The target is bacterial NADH-quinone oxidoreductase subunit E.

Target sequence: MDVNPVETILKRYDYQDSWLVAMLQDLQTEMHYLPKEALEYMAEKLGISRTRIFRVATFYAAFSLTPKGKHRIHVCLGTACHVRGAGLIVNTLERQLKIKPGGTTSDLQFSLDTVNCLGACASGPIVVVDGEYSGEMSSLKMEKLLKPYRKGKKES

Starting minibinder sequence: GLSKAEIRRIYNRELDRRRLRYMAILDALEEDPSVSKEEREAVERRFNARLQARFRQMMAEVAAA

Predicted complex (target, then binder):
């Protein structure tokens, strides 16, 4: 785990490429994304092509080949949240963070994603930051929510 | 006429200015002991409604361009 989490994962599944999806799930849990070099190492050790491992890694939406931010922001775009103004919340975050949904800030502090229905849309708009749900959100409330994550002045 | 990108730029500049001004007002209301929590929340809801209306106008103009 400490020095080479990829090797630990490979040993866990006895280097059996039939468990590739499970290995990638474990890798993403450990590293928070799927580094290109880790996938290449894994392909070499499993005796499979780079094409095959990248095809599997890109097929599933849950996997990310790019680093994710320290803080993960999810905005619900389910129908009720959308009607109540989740679009403006996303627009505001795009401008403040200078990223689009699916993106991560250059300083790796934030990742922004949108999700459908979180099962609580009656309390929408819903925003989740690091797994903590906030209902009845607005672009004005979002500014206050993000303030503690900034140290000193805003990033330029 | 204006491109979709130009429409977004113009509206978003206004939205940013309004948001900053509205936040400053809300911060001042939070510091004012004569203003109740309920009164401050009502002002916040009104400000949010104004931002939402302007944002929807932007989206309508973008769609029409």
């Amino acid at each position: 785990m400490d020095v080479n989490p990829v090797e630990t994962i490979l040993k866990r599944y006895d280097y059996q490429d039939s468990w590739l999806v499970a290995m990638l799930q474990d890798l993403q849990t450990e590293m928070h994304y799927l580094p290109k070099e880790a996938l290449e190492y894994m392909a070499e050790k499993l005796g499979i092509s780079r094409t095959r491992i990248f095809r599997v890694a890109t097929f599933y939406a849950a996997f990310s080949l790019t680093p994710k931010g320290k803080h993960r922001i999810h905005v619900c775009l389910g129908t009720a949240c959308h009607v109540r103004g989740a679009g403006l919340i996303v627009n505001t975050l795009e401008r403040q963070l200078k990223i689009k949904p699916g993106g991560t800030t250059s300083d790796l502090q934030f990742s922004l994603d949108t999700v459908n229905c979180l099962g609580a849309c009656a309390s929408g708009p819903i925003v989740v930051v690091d797994g903590e749900y906030s209902g009845e959100m607005s672009s004005l409330k979002m500014e206050k929510l993000l303030k503690p994550y900034r140290k000193g002045k805003k990033e330029s | 006429g204006l491109s979709k990108a130009e429409i977004r730029r113009i509206y978003n500049r206004e939205l940013d200015r309004r948001r900053l001004r509205y936040m400053a007002i809300l911060d001042a209301l939070e510091e004012d002991p004569s203003v109740s929590k309920e009164e401050r929340e009502a002002v916040e809801r009104r400000f949010n409604a104004r931002l939402q209306a302007r944002f929807r106008q932007m989206m309508a103009e973008v769609a029409a361009a």

All structures and binding outcomes here come from computation, and none from experiment.

Round 1. What does R19M, in the binder's first helix, do to predicted binding?

Prediction: Computed binding goes down. Arginine rests against target T92, whereas the uncharged methionine lies against target S139 and L140. In this setting, the new contacts apparently do not repay the loss of arginine. The starting design remains the parent sequence, the best so far and the basis for comparison.

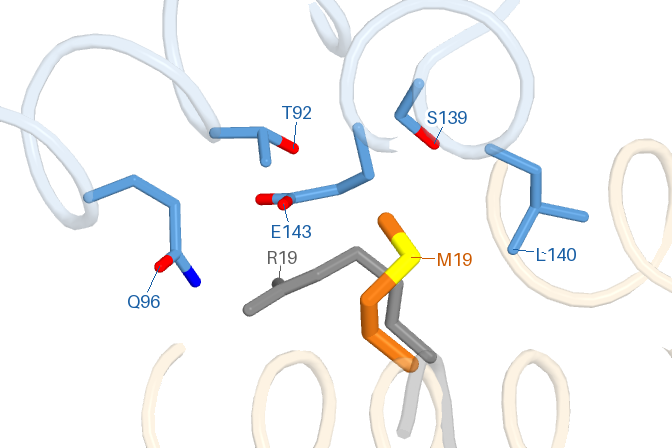
R19M, with the old side chain in gray, the new one in orange and target T92, Q96, S139, L140 and E143 in blue. Dashes in these pictures mark polar contacts in a single prediction; a bond that most other predictions lack is treated as absent in the text.

Round 2. How does the binder fare with M23E in its first helix and M58W in its second?

Prediction: It scores far below the parent sequence, which is kept. M23 nestles against target L140, E143 and K144, while M58 only grazes target N91. The variant cannot be placed reliably. A carboxylate beside target L140 and E143 may be costly, but the bulky tryptophan could also contribute.

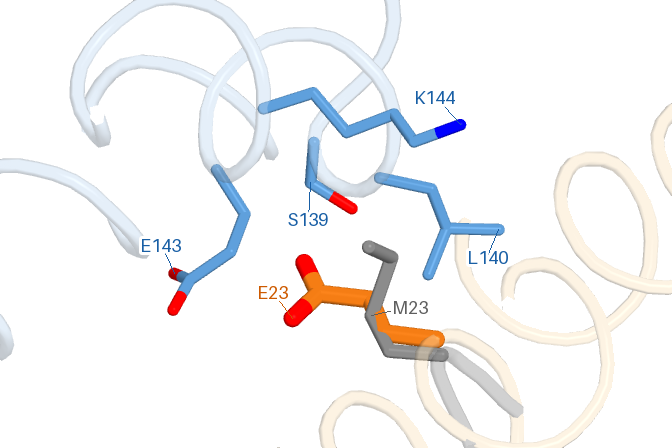
M23E overlaid on the parent pose, with target S139, L140, E143 and K144.

Round 3. What follows from pairing R40D and R56Y in the second helix?

Prediction: The calculation strongly disfavors the pair, and both are dropped. Binder R40 sits near the similarly charged target K144, and R56 hydrogen-bonds to the backbone of target V83. Aspartate might be expected to relieve the repulsion, but no dependable complex emerges to explain the result.

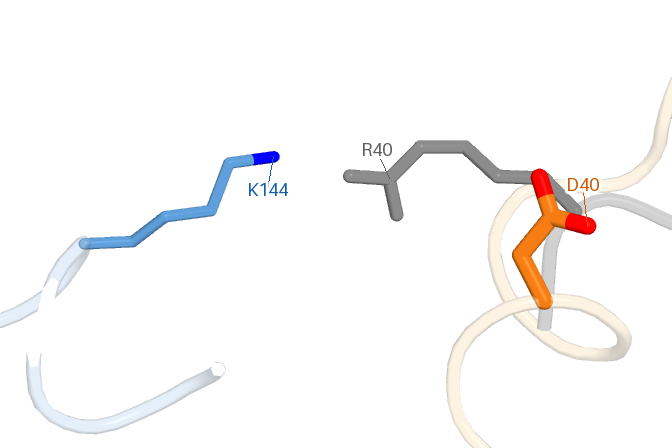
R40D overlaid on the parent pose, with target K144.

Round 4. Does L26V, in the first helix, change the modelled binding?

Prediction: It stays about level, so leucine is retained. The shorter valine trades a glancing contact with target L140 for one with target K144. Binder N48 gains a hydrogen bond to the backbone of target S139, without evident benefit.

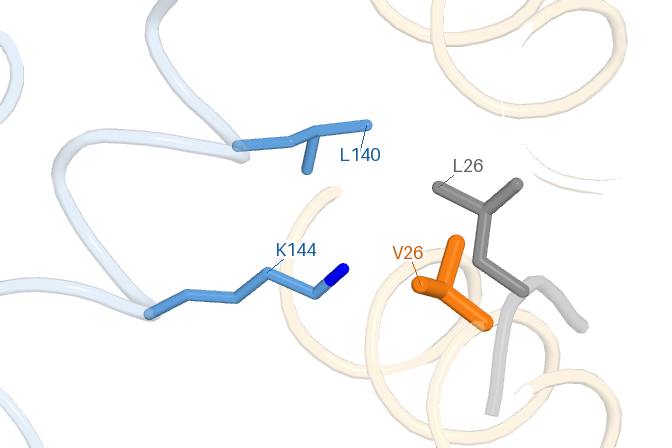
L26V with target L140 and K144.

Round 5. What is the effect of N12D in the first helix?

Prediction: Computed binding goes up, and D12 enters the parent sequence. Like asparagine, aspartate hydrogen-bonds to target N91 and leans on target R95. Adding negative charge near that arginine without adding bulk plausibly helps, even though binder R56 loses its hydrogen bond to the backbone of target V83.

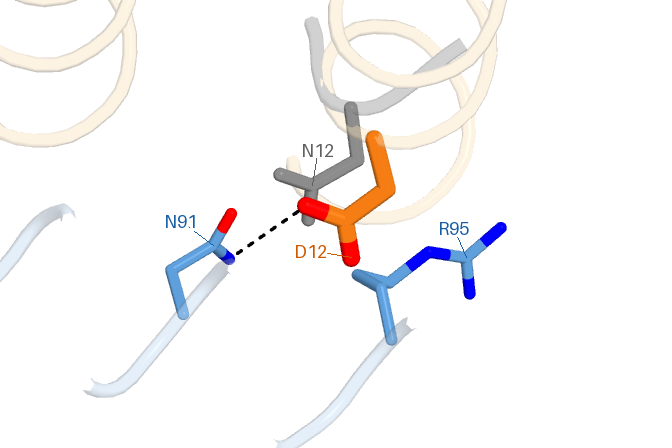
N12D with target N91 and R95.

Round 6. How does the calculation treat F47H in the second helix?

Prediction: The substitution is heavily disfavored and is discarded. F47 only brushes target L140, so its contacts do not explain why the variant lacks a credible binding position. Perhaps phenylalanine supports the binder's own fold better than the more polar histidine.

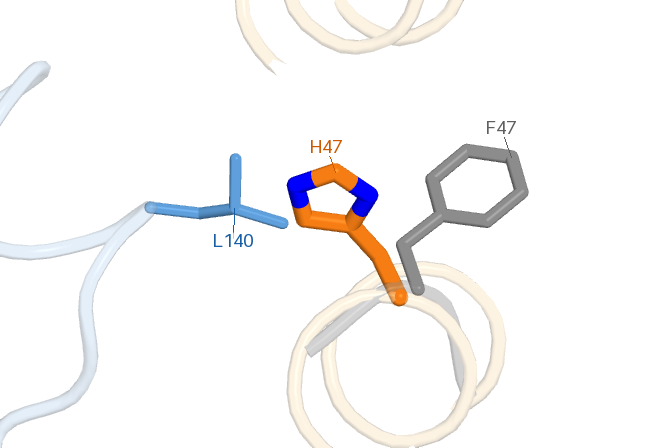
F47H overlaid on the parent pose, with target L140.

Round 7. What happens with D12W in the first helix?

Prediction: Computed binding falls steeply, so D12 stays. Aspartate hydrogen-bonds to target N91 and lies against target R95, while the tryptophan variant has no trustworthy placement. A large, neutral ring probably suits this polar site poorly.

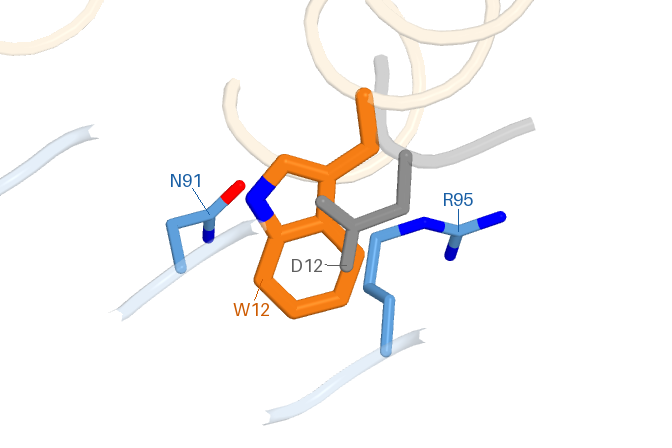
D12W with target N91 and R95.

Round 8. Where do the second-helix substitutions L51F and Q52K leave the design?

Prediction: It scores far below the parent sequence, and neither is kept. Binder L51 contacts target L140 and binder Q52 contacts target L88, but the variant's arrangement is uncertain. Either a bigger ring or a new charge could disturb the fit against these leucines.

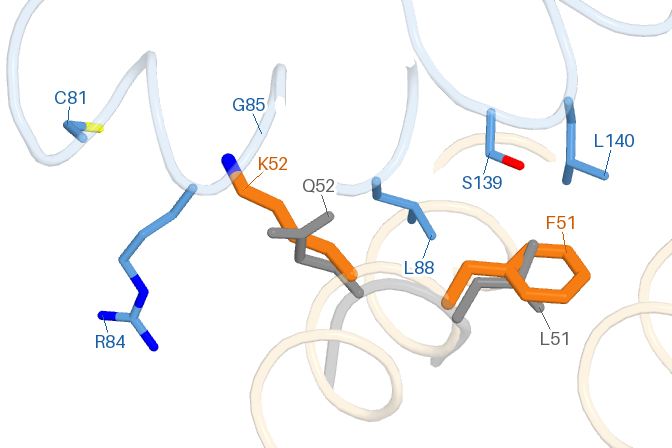
L51F and Q52K overlaid on the parent pose, with target C81, R84, G85, L88, S139 and L140.

Round 9. What comes of F55R with R56V, further along that helix?

Prediction: The computed effect is strongly negative, and the parent sequence stands. F55 covers target G87, L88 and N91, whereas R56 now has no consistent partner. No reliable complex is found. Replacing the ring with a charged group is the likelier cause, though the pairing cannot establish that.

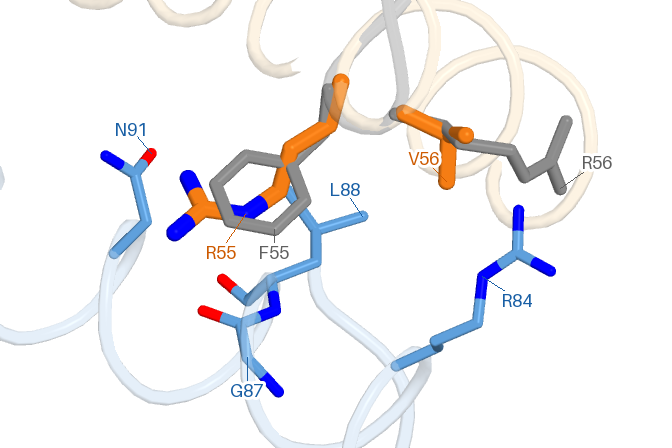
F55R and R56V overlaid on the parent pose, with target R84, G87, L88 and N91.

Round 10. How does L51I, in the second helix, compare with the parent sequence?

Prediction: It scores below it and is set aside. Leucine contacts target L140, and isoleucine also reaches target L88 and S139. Binder D12 gains a salt bridge to target R95 and binder R19 a hydrogen bond to target S139, while binder E44 leaves target K141. These contacts do not readily explain the decline. Isoleucine's branching near the backbone may suit the helix less well.

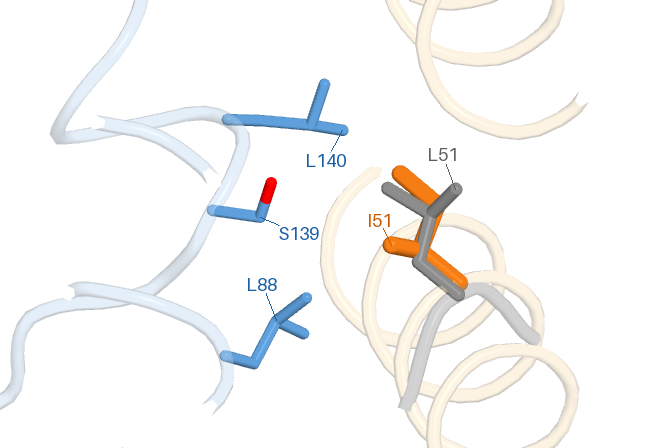
L51I with target L88, S139 and L140.

Round 11. What results from D12R in the first helix plus R56L in the second?

Prediction: The pair is expected to diminish binding greatly and is not adopted. D12 engages target N91 and R95, R56 has no stable contact, and the variant cannot be positioned with confidence. Repulsion between the new arginine and target R95 is plausible, although R56L may share responsibility.

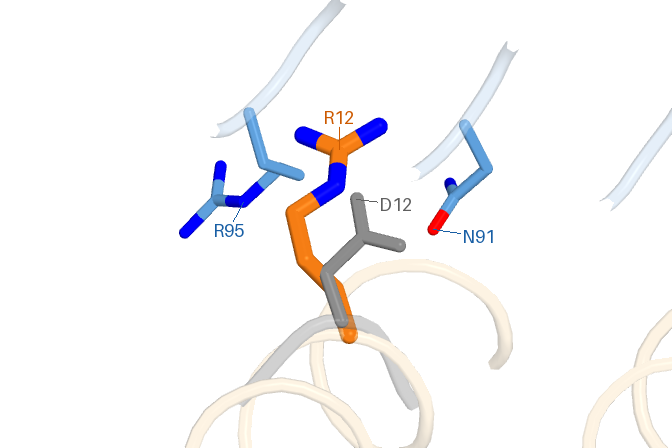
D12R with target N91 and R95.

Round 12. What does F55A do in the second helix?

Prediction: Computed binding drops sharply, and F55 remains. Alanine removes the ring that lies across target G87, L88 and N91, and the model finds no convincing complex. This lone substitution suggests that the patch needs a broad side chain to cover it.

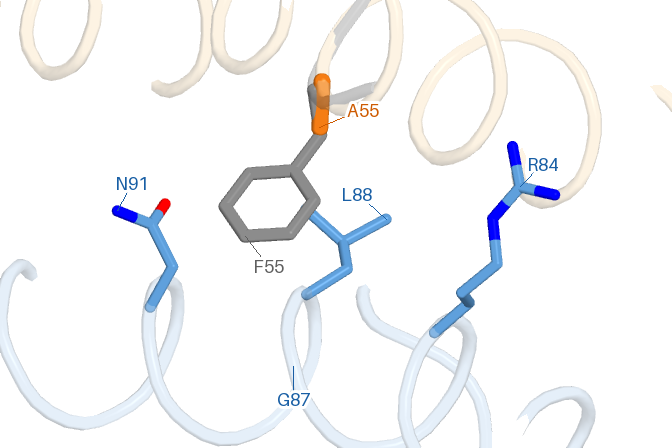
F55A overlaid on the parent pose, with target R84, G87, L88 and N91.

Round 13. How do N48E and F55Y, both in the second helix, fare together?

Prediction: The calculation favors them, and both join the parent sequence. N48 touches target S138 and L140 and hydrogen-bonds to the backbone of target S139. The longer E48 lies against target S138 and S139, hydrogen-bonding to the S139 side chain and the backbones of S139 and L140. A carboxylate may suit the exposed backbone amides where this target helix begins. Y55 preserves the ring's contacts with target G87, L88 and N91.

Elsewhere, binder D12 gains a salt bridge to target R95, and binder Q52 a hydrogen bond to the backbone of target G85. Binder R19 and Y22 lose contact with target T92 and L140, respectively. Neither substitution can be credited alone.

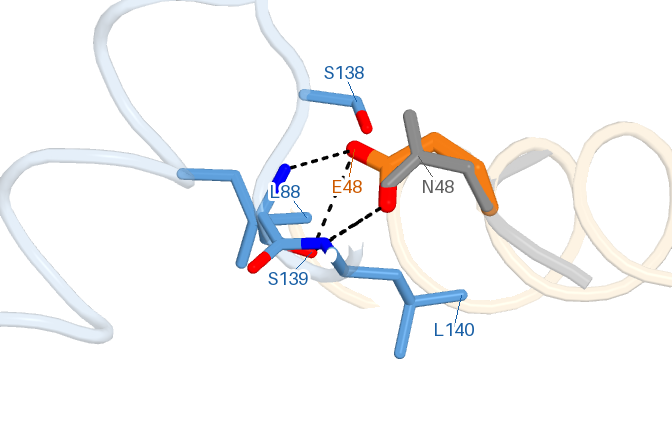
N48E with target L88, S138, S139 and L140.

Round 14. What is the outcome of L15Q in the first helix with E48A in the second?

Prediction: The variant scores far below the parent sequence and is dropped. L15 only skims target N91 and R95, while E48 hydrogen-bonds to target S139 and L140. Alanine's side chain cannot make those bonds, which may explain the lack of a well-defined complex, but L15Q is not tested separately.

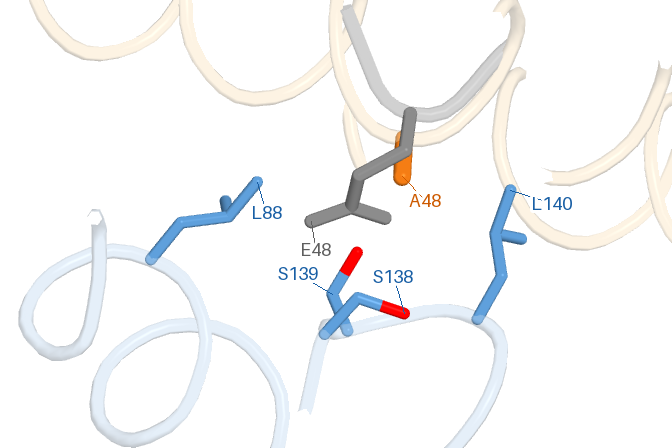
E48A overlaid on the parent pose, with target L88, S138, S139 and L140.

Round 15. What does R19M do in the first helix of the current parent sequence?

Prediction: The computed effect is positive, and M19 is carried forward. Here arginine touches target Q96 and forms a salt bridge with target E143, but sits near the positive target R95. Methionine instead settles against target S139, L140 and E143. Binder L26 gains packing against target L140, while binder D12 loses its salt bridge to target R95.

The same substitution is disfavored in round 1, before D12, E48 and Y55 are present. Those changes may shift the interface so that removing the charge and adding nonpolar contact becomes worthwhile.

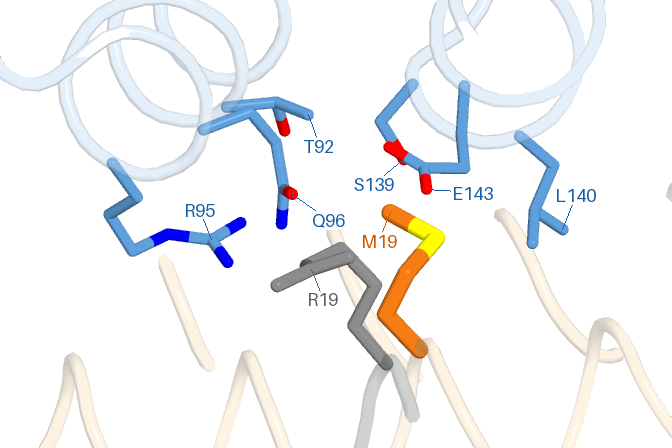
R19M with target T92, R95, Q96, S139, L140 and E143.

Round 16. How does the design respond to M23W in the first helix and E48L in the second?

Prediction: Computed binding goes down by a wide margin, and neither is kept. M23 fits against target L140, E143 and K144, and E48 bonds to target S139 and L140. The variant has no dependable placement. Crowding by tryptophan, lost hydrogen bonds with leucine, or both could be responsible.

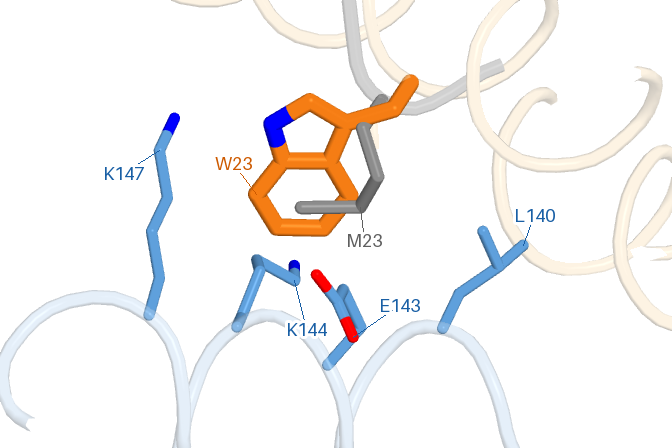
M23W overlaid on the parent pose, with target L140, E143, K144 and K147.

The best design carries N12D, R19M, N48E and F55Y. Its predicted binding is far above that of the start, and its interface is modelled with confidence.

Final sequence: GLSKAEIRRIYDRELDRRMLRYMAILDALEEDPSVSKEEREAVERRFEARLQARYRQMMAEVAAA

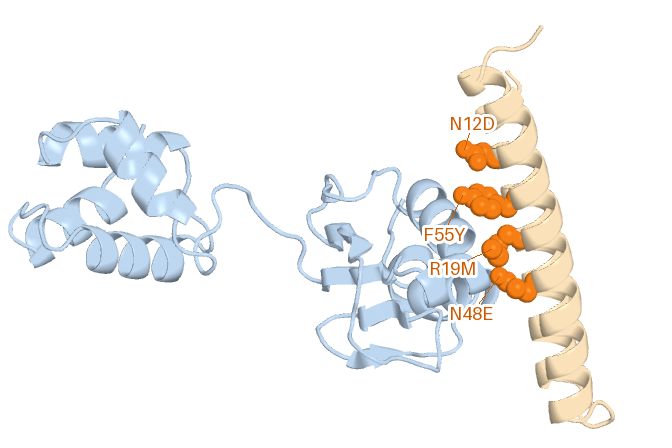
The final complex, with the target pale blue, the binder pale orange and the side chains that differ from the start as orange spheres.

Against this target, the predictions favor nonpolar cover for its L88 and L140, bordered by acidic side chains. Binder M19, M23, L26 and L51 gather around target L140, with leucine preferred to isoleucine at 51 and methionine favored at 19 only in the later background. An aromatic ring at binder position 55 covers target G87, L88 and N91, while binder Q52 touches target L88 and bonds to the backbone of target G85.

Among the polar contacts, the calculations favor a small acidic residue at binder position 12, beside target N91 and R95. Glutamate at 48, favored together with Y55, bonds to target S139 and L140. Binder D16, D27 and E44 form modelled salt bridges with target R95, K147 and K144, respectively, though none is tested by substitution.

The predictions argue against tryptophan at binder position 12, histidine at 47 and alanine at 55. With less certainty, because these come in pairs, they also disfavor positive charge at 12, 52 or 55, glutamate or tryptophan at 23, nonpolar residues at 48, and R40D combined with R56Y.